# Mutating a minibinder against an archaeal ASCH domain-containing protein

The target was an ASCH domain-containing protein from a Thermoprotei archaeon.

Target sequence: MRRRVRRVYIGRHLMVKGEYVDAILKGEKRATIRLGIVIPKFREIILHGGGKVIGKAVIEEVKHKRVKDLTDNDAIADGFSSRHELMRELIRCYPGIRKSDYVTIIRFKLVEKATEGREDTMYMGFSPVDIARIAMRYSLPIGEGERQILELVSRTGSIRRAAQELGGLEKRRMIRRVLRKVVKLLAERGIIRAPLEGRNEEASGPLMNR

Starting minibinder: MDYVGLEFTEENFDKIYDEFNAISVISEMDEEGDIIFIYHLKNGDELYIVVNQKGYIIEQQLIKA

Predicted structure:
């Protein structure tokens, strides 16, 4: 009966297939189900799909159970009409999946949509920390010094603290310049969408299978 | 059995699940980086397993419904 169970950690980014993006935005899909024991390291995460940012989400619950113990309620949370439909999708995504295998149900709530208008437009509706973290996920044409600044903002959690580590608050101007450059690069590549320009639909980039 | 002091391997996750007749497990990472696993048992009880950052079980507690 027992099998070796693989344990996997996930960080600040959760990838979904592009075909699920619309269901997430509509609130119809409020969980994702992964093969194995998957452990999110952070309560706040950035959701990605179809090569772009969907938004920021909060993880509400991480549940592990065997495939045989999946319910209709689990399927509905994942955006399916029944356990039967969920099982068809799991078999499609994981062809060797067995009833005794563990899956992880990650329930989340989308708290900020990347496509909604925002009064704060300096970073297109994202915090400076979020911009830095998104940028490190994608291969942008930036220098090593600029990348180090993004990593510093991400680690310290603020422009002010990052500047202090660089030698003083006067460094905030340089940090803001890097962030504005990165925002433009992310927007040019369609990774983020300005709230006032959310009309482009073509996208490519990282995609995580289910 | 008492698993405190053992490494929380994938094998031990499964052994605990079977031994206590669990039907699901909720996991949560606290601010210190410890992971709390709450096994929901068939009889309604909950088994708490706390795992430190090094991967060792440091707490095991059965809580009756």
């Amino acid at each position: 009966m027992r099998r070796r169970v693989r344990r996997v950690y996930i960080g600040r980014h959760l990838m979904v297939k592009g075909e699920y993006v619309d269901a997430i935005l509509k609130g119809e899909k409020r969980a994702t189900i992964r093969l194995g024991i998957v452990i999110p390291k952070f309560r706040e995460i950035i959701l990605h799909g179809g090569g772009k940012v969907i938004g920021k989400a909060v993880i509400e619950e991480v549940k592990h159970k065997r495939v045989k113990d999946l319910t209709d309620n689990d399927a509905i949370a994942d955006g399916f009409s029944s356990r039967h439909e969920l099982m068809r999708e799991l078999i499609r995504c994981y062809p060797g999946i067995r009833k005794s295998d563990y899956v992880t149900i990650i329930r989340f709530k989308l708290v900020e949509k990347a496509t909604e208008g925002r009064e704060d437009t300096m970073y297109m509706g994202f915090s400076p920390v979020d911009i830095a973290r998104i940028a490190m996920r994608y291969s942008l044409p930036i220098g090593e010094g600029e990348r180090q600044i993004l990593e510093l903002v991400s680690r310290t959690g603020s422009i002010r603290r990052a500047a202090q580590e660089l030698g003083g608050l006067e460094k905030r101007r340089m940090i803001r310049r890097v962030l504005r450059k990165v925002v433009k690069l992310l927007a040019e590549r369609g990774i983020i969408r300005a709230p006032l320009e959310g009309r482009n639909e073509e996208a490519s980039g990282p995609l995580m299978n289910r | 059995m008492d698993y405190v002091g053992l490494e929380f391997t994938e094998e031990n996750f499964d052994k605990i699940y079977d031994e206590f007749n669990a039907i699901s497990v909720i996991s949560e990472m606290d601010e210190e980086g410890d992971i709390i696993f709450i096994y929901h048992l068939k009889n309604g009880d909950e088994l708490y397993i706390v795992v430190n950052q090094k991967g060792y079980i440091i707490e095991q507690q059965l809580i009756k419904a």

All structures and binding effects described here, however plausible, were computed and not measured.

## Design 1: F8L+I35M

Given F8L+I35M, the variant was expected to roughly equal the starting binder in binding the target. Loop position 8 kept its hydrogen bond to target Arg7, which used the backbone and so did not require phenylalanine. On the binder's second strand, Met35 still packed against target Ile39 but lost Tyr9. The pose shifted, and binder Asp14 and Asp18 gained salt bridges to target Arg3, without net benefit. The starting sequence remained the working design.

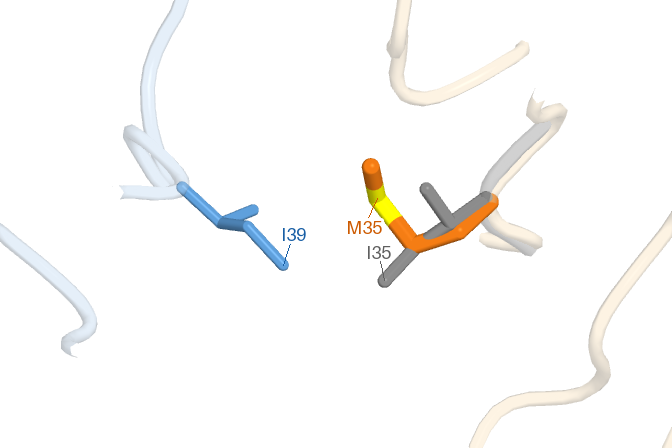
I35M near target Ile39, with the old binder laid onto the new pose; in close-ups, old side chains are gray, new ones orange and target residues blue. In every panel, a dashed line is a polar contact in that particular model; the text counts only contacts that most of the models share.

## Design 2: E10K+K15R

The E10K+K15R variant was predicted to be a weaker binder than the working design. Glu10, in the binder's first helix, had packed against target Val5, Arg6 and Arg7 and hydrogen-bonded to the Arg7 backbone, whereas Lys15 had no stable contact. The variant could not be placed reliably, perhaps because the arginine-rich loop repelled Lys10. Neither mutation was kept.

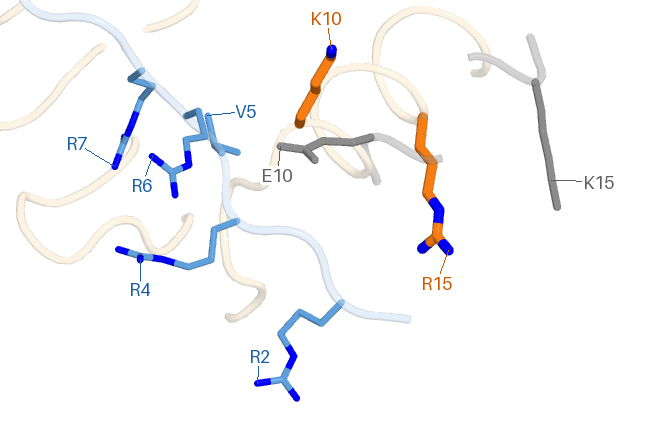
E10K+K15R with target Arg2 and the stretch from Arg4 to Arg7.

## Design 3: S24D+I26Y

The computed consequence of S24D+I26Y was greatly weakened binding, and the pair was dropped. In the binder's first strand, which paired with a target strand, Ser24 had rested against target Lys63 and Lys65, and Ile26 against Glu61. No dependable pose emerged. Aspartate might seem suited to the lysines, but its poor strand propensity, or the bulk of tyrosine, may have disturbed the pairing.

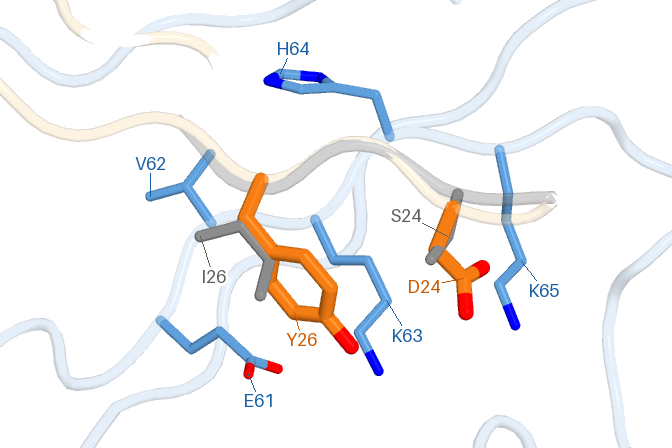
S24D+I26Y laid onto the earlier pose, beside target Glu61 to Lys65.

## Design 4: F13L+S27H

The F13L+S27H variant was predicted to bind far less tightly than the working design and was discarded. The binder's helical Phe13 had packed against target Ile37, His64 and Tyr102. Its strand residue Ser27 had made a backbone pairing with target Val62 and a hydrogen bond to His64. The new arrangement was uncertain, but leucine may have underfilled the aromatic site while histidine crowded the strand.

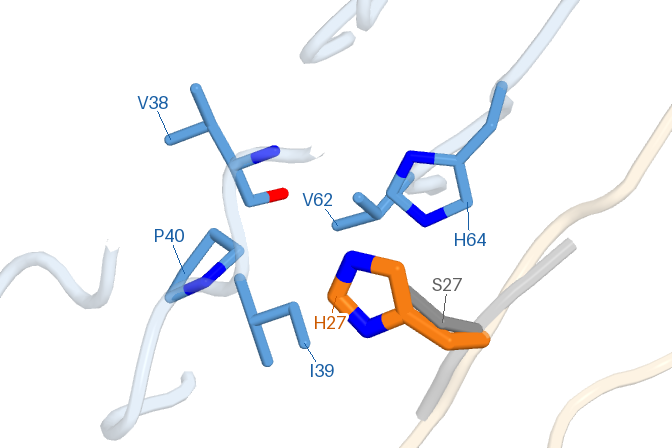
S27H laid onto the earlier pose, near target Ile39, Val62 and His64.

## Design 5: F13V+S27L

When F13V+S27L was evaluated, modelled binding was much weaker than in the working design, with no credible pose. At binder position 13, valine offered still less surface to target Ile37, His64 and Tyr102, and Leu27 lacked a hydroxyl for His64. Either change could have been responsible, and neither was retained.

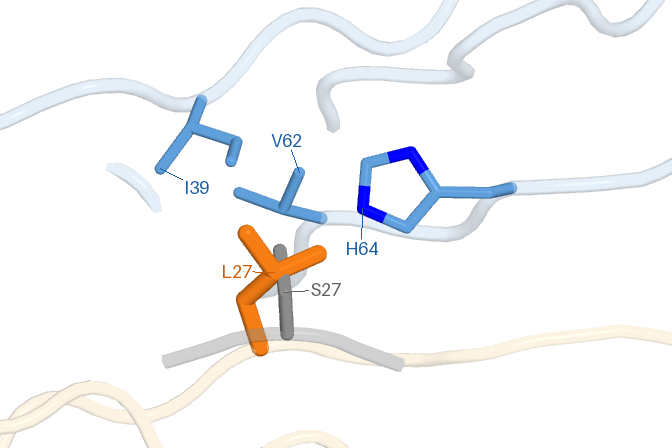
S27L laid onto the earlier pose, with target Ile39, Val62 and His64.

## Design 6: D18P+E28L

Prediction placed D18P+E28L far below the working design, which stood unchanged. Binder Asp18 had formed a salt bridge from the first helix to target Arg66, while strand residue Glu28 had no persistent partner. The variant's placement was unresolved. Proline removed the charge and, lacking an amide hydrogen, may also have distorted the helix.

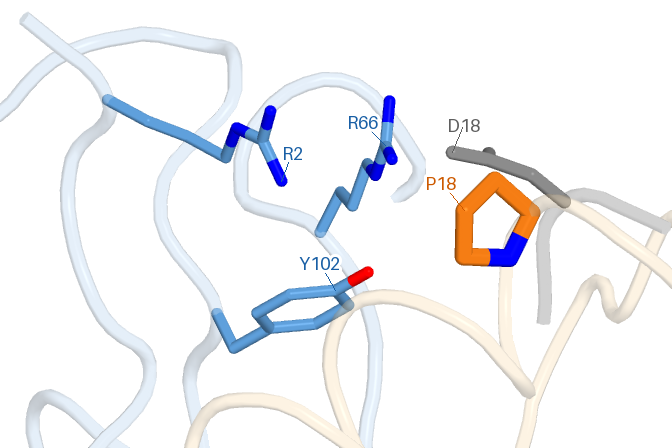
D18P with target Arg2, Arg66 and Tyr102.

## Design 7: F8L+D14R

Given F8L+D14R, the variant was expected to fall far short of the working design and was set aside. The binder's helical Asp14 had formed salt bridges with target Arg2 and Arg66 and a hydrogen bond with Tyr102. No reliable complex was obtained. Because F8L had been tolerated in Design 1, the likelier cause was the positive charge of binder Arg14 among the target's arginines.

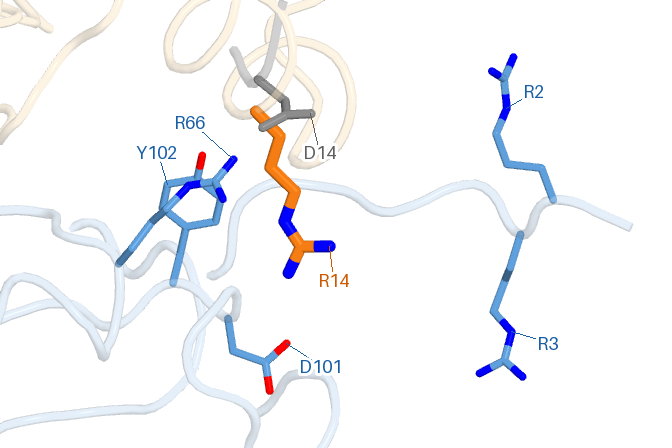
D14R with target Arg2, Arg3, Arg66, Asp101 and Tyr102.

## Design 8: I23T+E46K

The I23T+E46K variant was predicted to be a stronger binder and became the working design. Position 23, in the binder's first strand, only grazed target Lys65 and Asp69 before and after, and position 46, in the third, had no stable contact. Local contacts therefore did not explain the gain. The pose did shift, adding salt bridges from binder Glu28 to target Arg172 and Arg176, and from binder Asp30 to target Arg160.

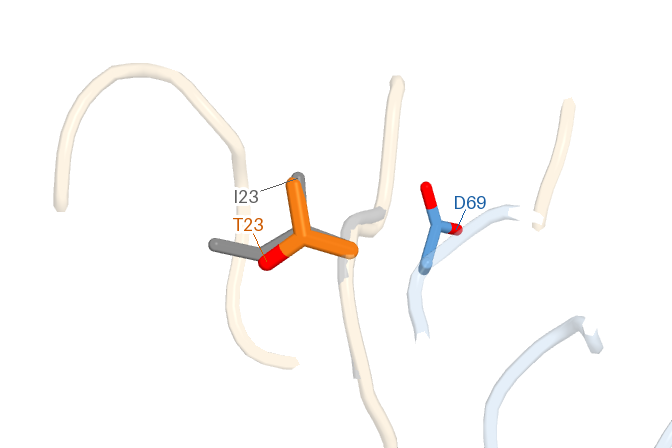
I23T near target Asp69, with the old binder laid onto the new pose.

## Design 9: E10I+I26F

The modelled consequence of E10I+I26F was weakened binding, so neither mutation was adopted. Binder Glu10 had by then only brushed target Arg2 and Val5, whereas Ile10 packed against Val5, Arg6 and Ile37. Binder Phe26 kept isoleucine's contacts with target Glu61 and Lys63. Elsewhere, binder Glu32 lost a hydrogen bond to target Ser158, and binder Gln61 lost contact with target Gly168. Added packing may not have compensated for these losses or for removing an acid near the basic loop.

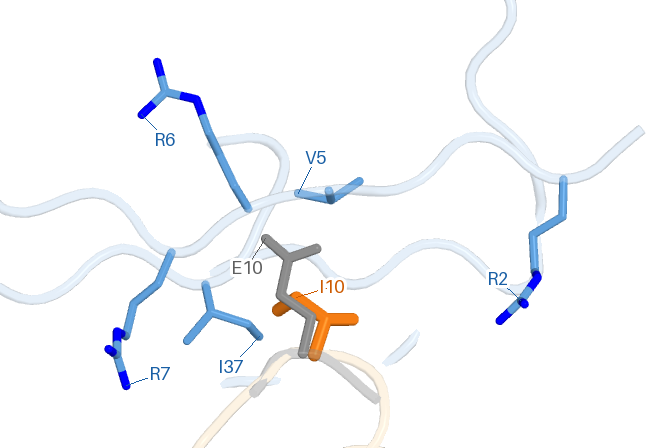
E10I with target Arg2, Val5, Arg6, Arg7 and Ile37.

## Design 10: S24T+I35Q

The S24T+I35Q variant was expected to bind more tightly than the working design and replaced it. Binder Thr24 kept target Lys65 but lost Lys63, and Gln35 gave up isoleucine's packing on target Tyr9 and Ile39 for glancing contact with Ile39 and Pro40. Binder Tyr17 gained packing against target Lys65, while binder Gln61 again left Gly168. These mostly reduced contacts did not readily account for the improvement.

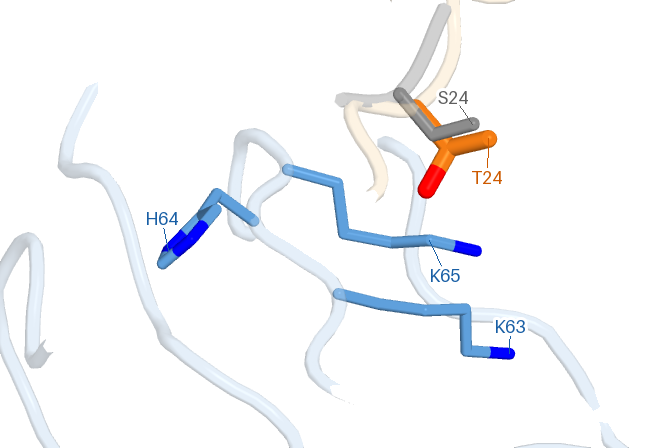
S24T with target Lys63, His64 and Lys65.

## Design 11: Y17F+D18P+I26L

On evaluation, Y17F+D18P+I26L was predicted to bind much more weakly than the working design and was rejected. The binder's helical Tyr17 had packed against target Lys65, Arg66 and Tyr102 and hydrogen-bonded to Asp69, a bond phenylalanine could not supply. Pro18 again removed the charge facing target Arg66, and Leu26 altered the packing residue beside target Glu61 and Lys63. The pose was indeterminate, and the proline shared with Design 6 was a plausible but unproven cause.

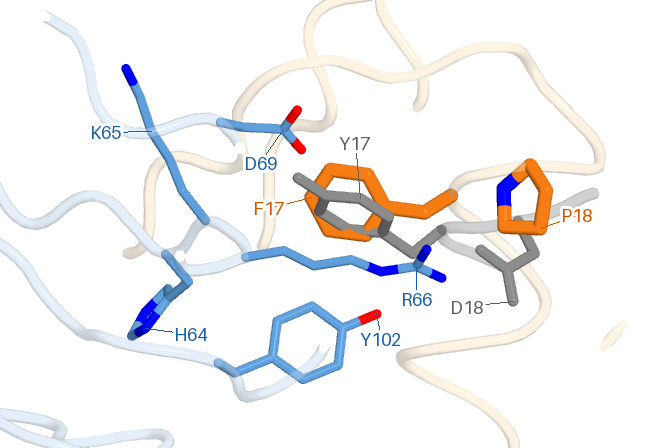
Y17F+D18P with target His64, Lys65, Arg66, Asp69 and Tyr102.

## Design 12: F8Y+F13W+S27W

Computation put F8Y+F13W+S27W far below the working design, with no trustworthy pose, and none was carried forward. Binder Phe8 had bonded to target Arg7 through its backbone, so tyrosine there seemed the mildest change. Phe13 and Ser27 had both packed against target His64, and tryptophans probably overfilled that shared space.

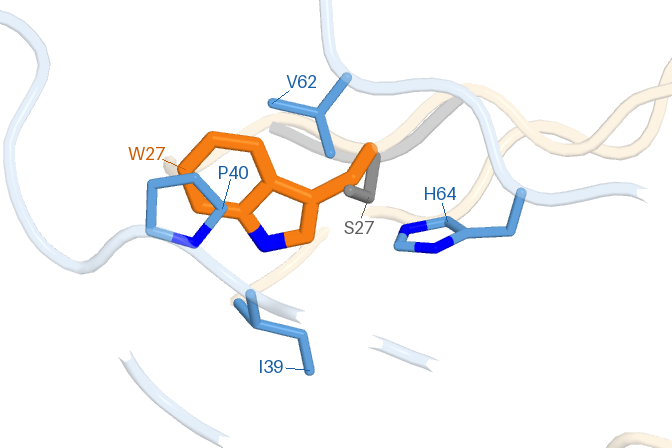
S27W laid onto the earlier pose, with target Ile39, Pro40, Val62 and His64.

## Design 13: E10D+T24S+F37Y

Given E10D+T24S+F37Y, the variant was expected to surpass the working design, and it took that role. Binder Glu10 had packed only against target Val5. The shorter Asp10 also contacted Arg6 and Arg7, forming a salt bridge and a hydrogen bond to the Arg7 backbone. Restored Ser24 regained target Lys63, while Tyr37, on the binder's second strand, kept target Ile39 but lost His64. Binder Asp14 additionally reached target Val5, and Asp18 bridged to target Arg2. Closer engagement of the basic loop was a likely explanation, although no mutation was isolated.

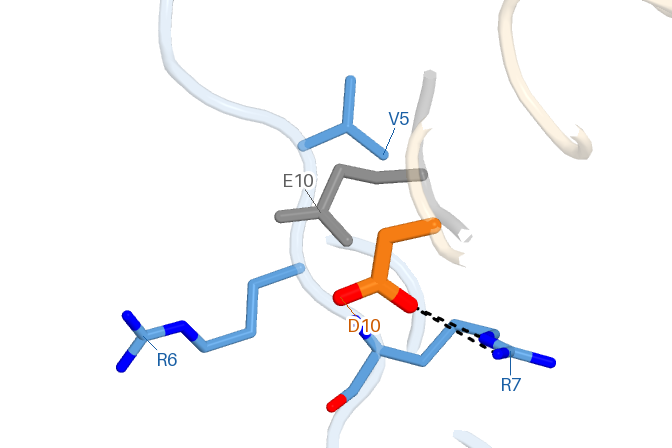
E10D with target Val5, Arg6 and Arg7.

## Design 14: D2N+D10E+D18S

The D2N+D10E+D18S variant was predicted to be a far weaker binder than the working design and was not kept. Binder loop position 2 had no lasting contact in either form. Glu10 still packed against target Val5 and Arg6 but lost both polar bonds to Arg7. Ser18 exchanged salt bridges to target Arg2 and Arg66 for a hydrogen bond to Arg66, and binder Asp14 left target Val5. Together, these losses suggested that both acidic charge and its exact placement mattered.

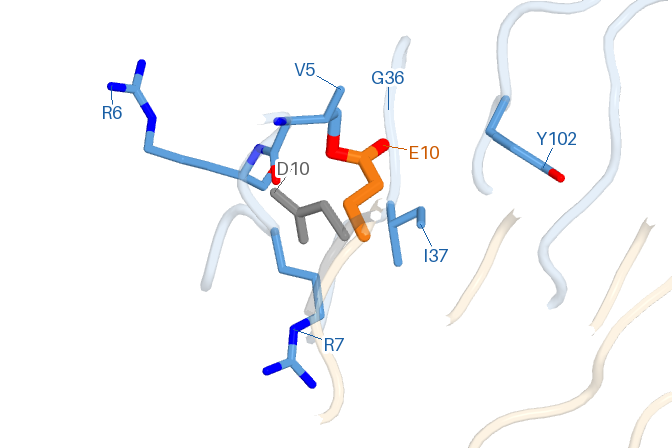
D10E near target Val5, Arg6, Arg7, Ile37 and Tyr102, with the old binder laid onto the new pose.

## Design 15: S27T+E28K

The predicted consequence of S27T+E28K was strengthened binding, and both mutations were kept. Binder Thr27 preserved the backbone pairing with target Val62 and the hydrogen bond to His64, and added packing against His64 that serine had not consistently made. Threonine plausibly suited the site by retaining a hydroxyl, adding only a methyl and favoring strand geometry. Binder Glu28 no longer had a stable partner, nor did Lys28, so its contribution was unclear.

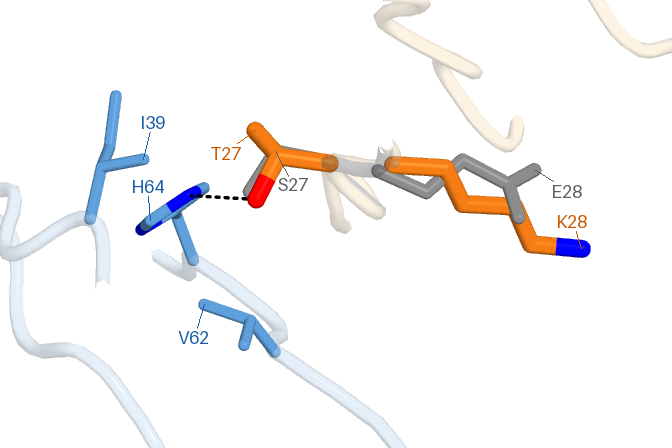
S27T+E28K with target Ile39, Val62 and His64.

## The final design and the target's preferences

Design 15 was the best overall, with a confidently modelled interface and far stronger predicted binding than the starting binder. It carried E10D+I23T+S27T+E28K+I35Q+F37Y+E46K.

Final sequence: MDYVGLEFTDENFDKIYDEFNATSVITKMDEEGDQIYIYHLKNGDKLYIVVNQKGYIIEQQLIKA

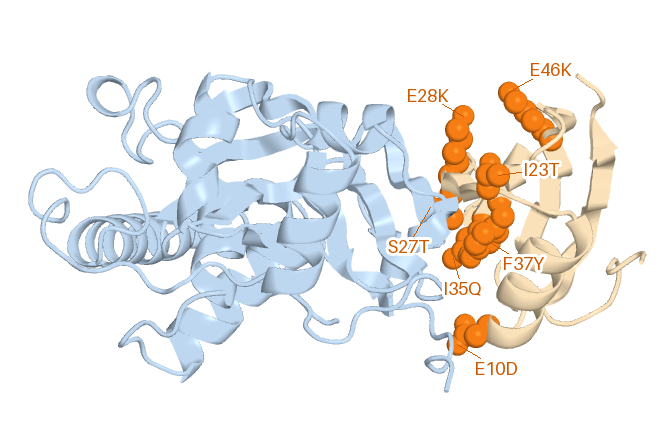
The final complex, with the target pale blue, the binder pale orange and side chains differing from the start as orange spheres.

The predictions favored an acidic face on the binder's first helix: Asp10 toward target Arg7, and Asp14 and Asp18 toward target Arg2 and Arg66. They also favored keeping binder Phe13 against target Ile37, His64 and Tyr102, and Tyr17 against target Arg66 and Tyr102, with its hydroxyl available to Asp69.

On the binder's first strand, Val25 and Thr27 paired with the backbone of target His64 and Val62. Small hydroxyl-bearing residues suited binder positions 24 and 27, and no replacement for Ile26 appeared in an improved design. The second strand accommodated polar groups, with binder Gln35 finally hydrogen-bonding to target Tyr9 and binder Tyr37 to target Arg7.

The predictions argued against positive charge at binder positions 10 and 14, proline or loss of charge at 18, resizing Phe13, and large side chains at 27. Because mutations were always combined, and those at 13 always accompanied a larger residue at 27, these individual preferences remained inferences.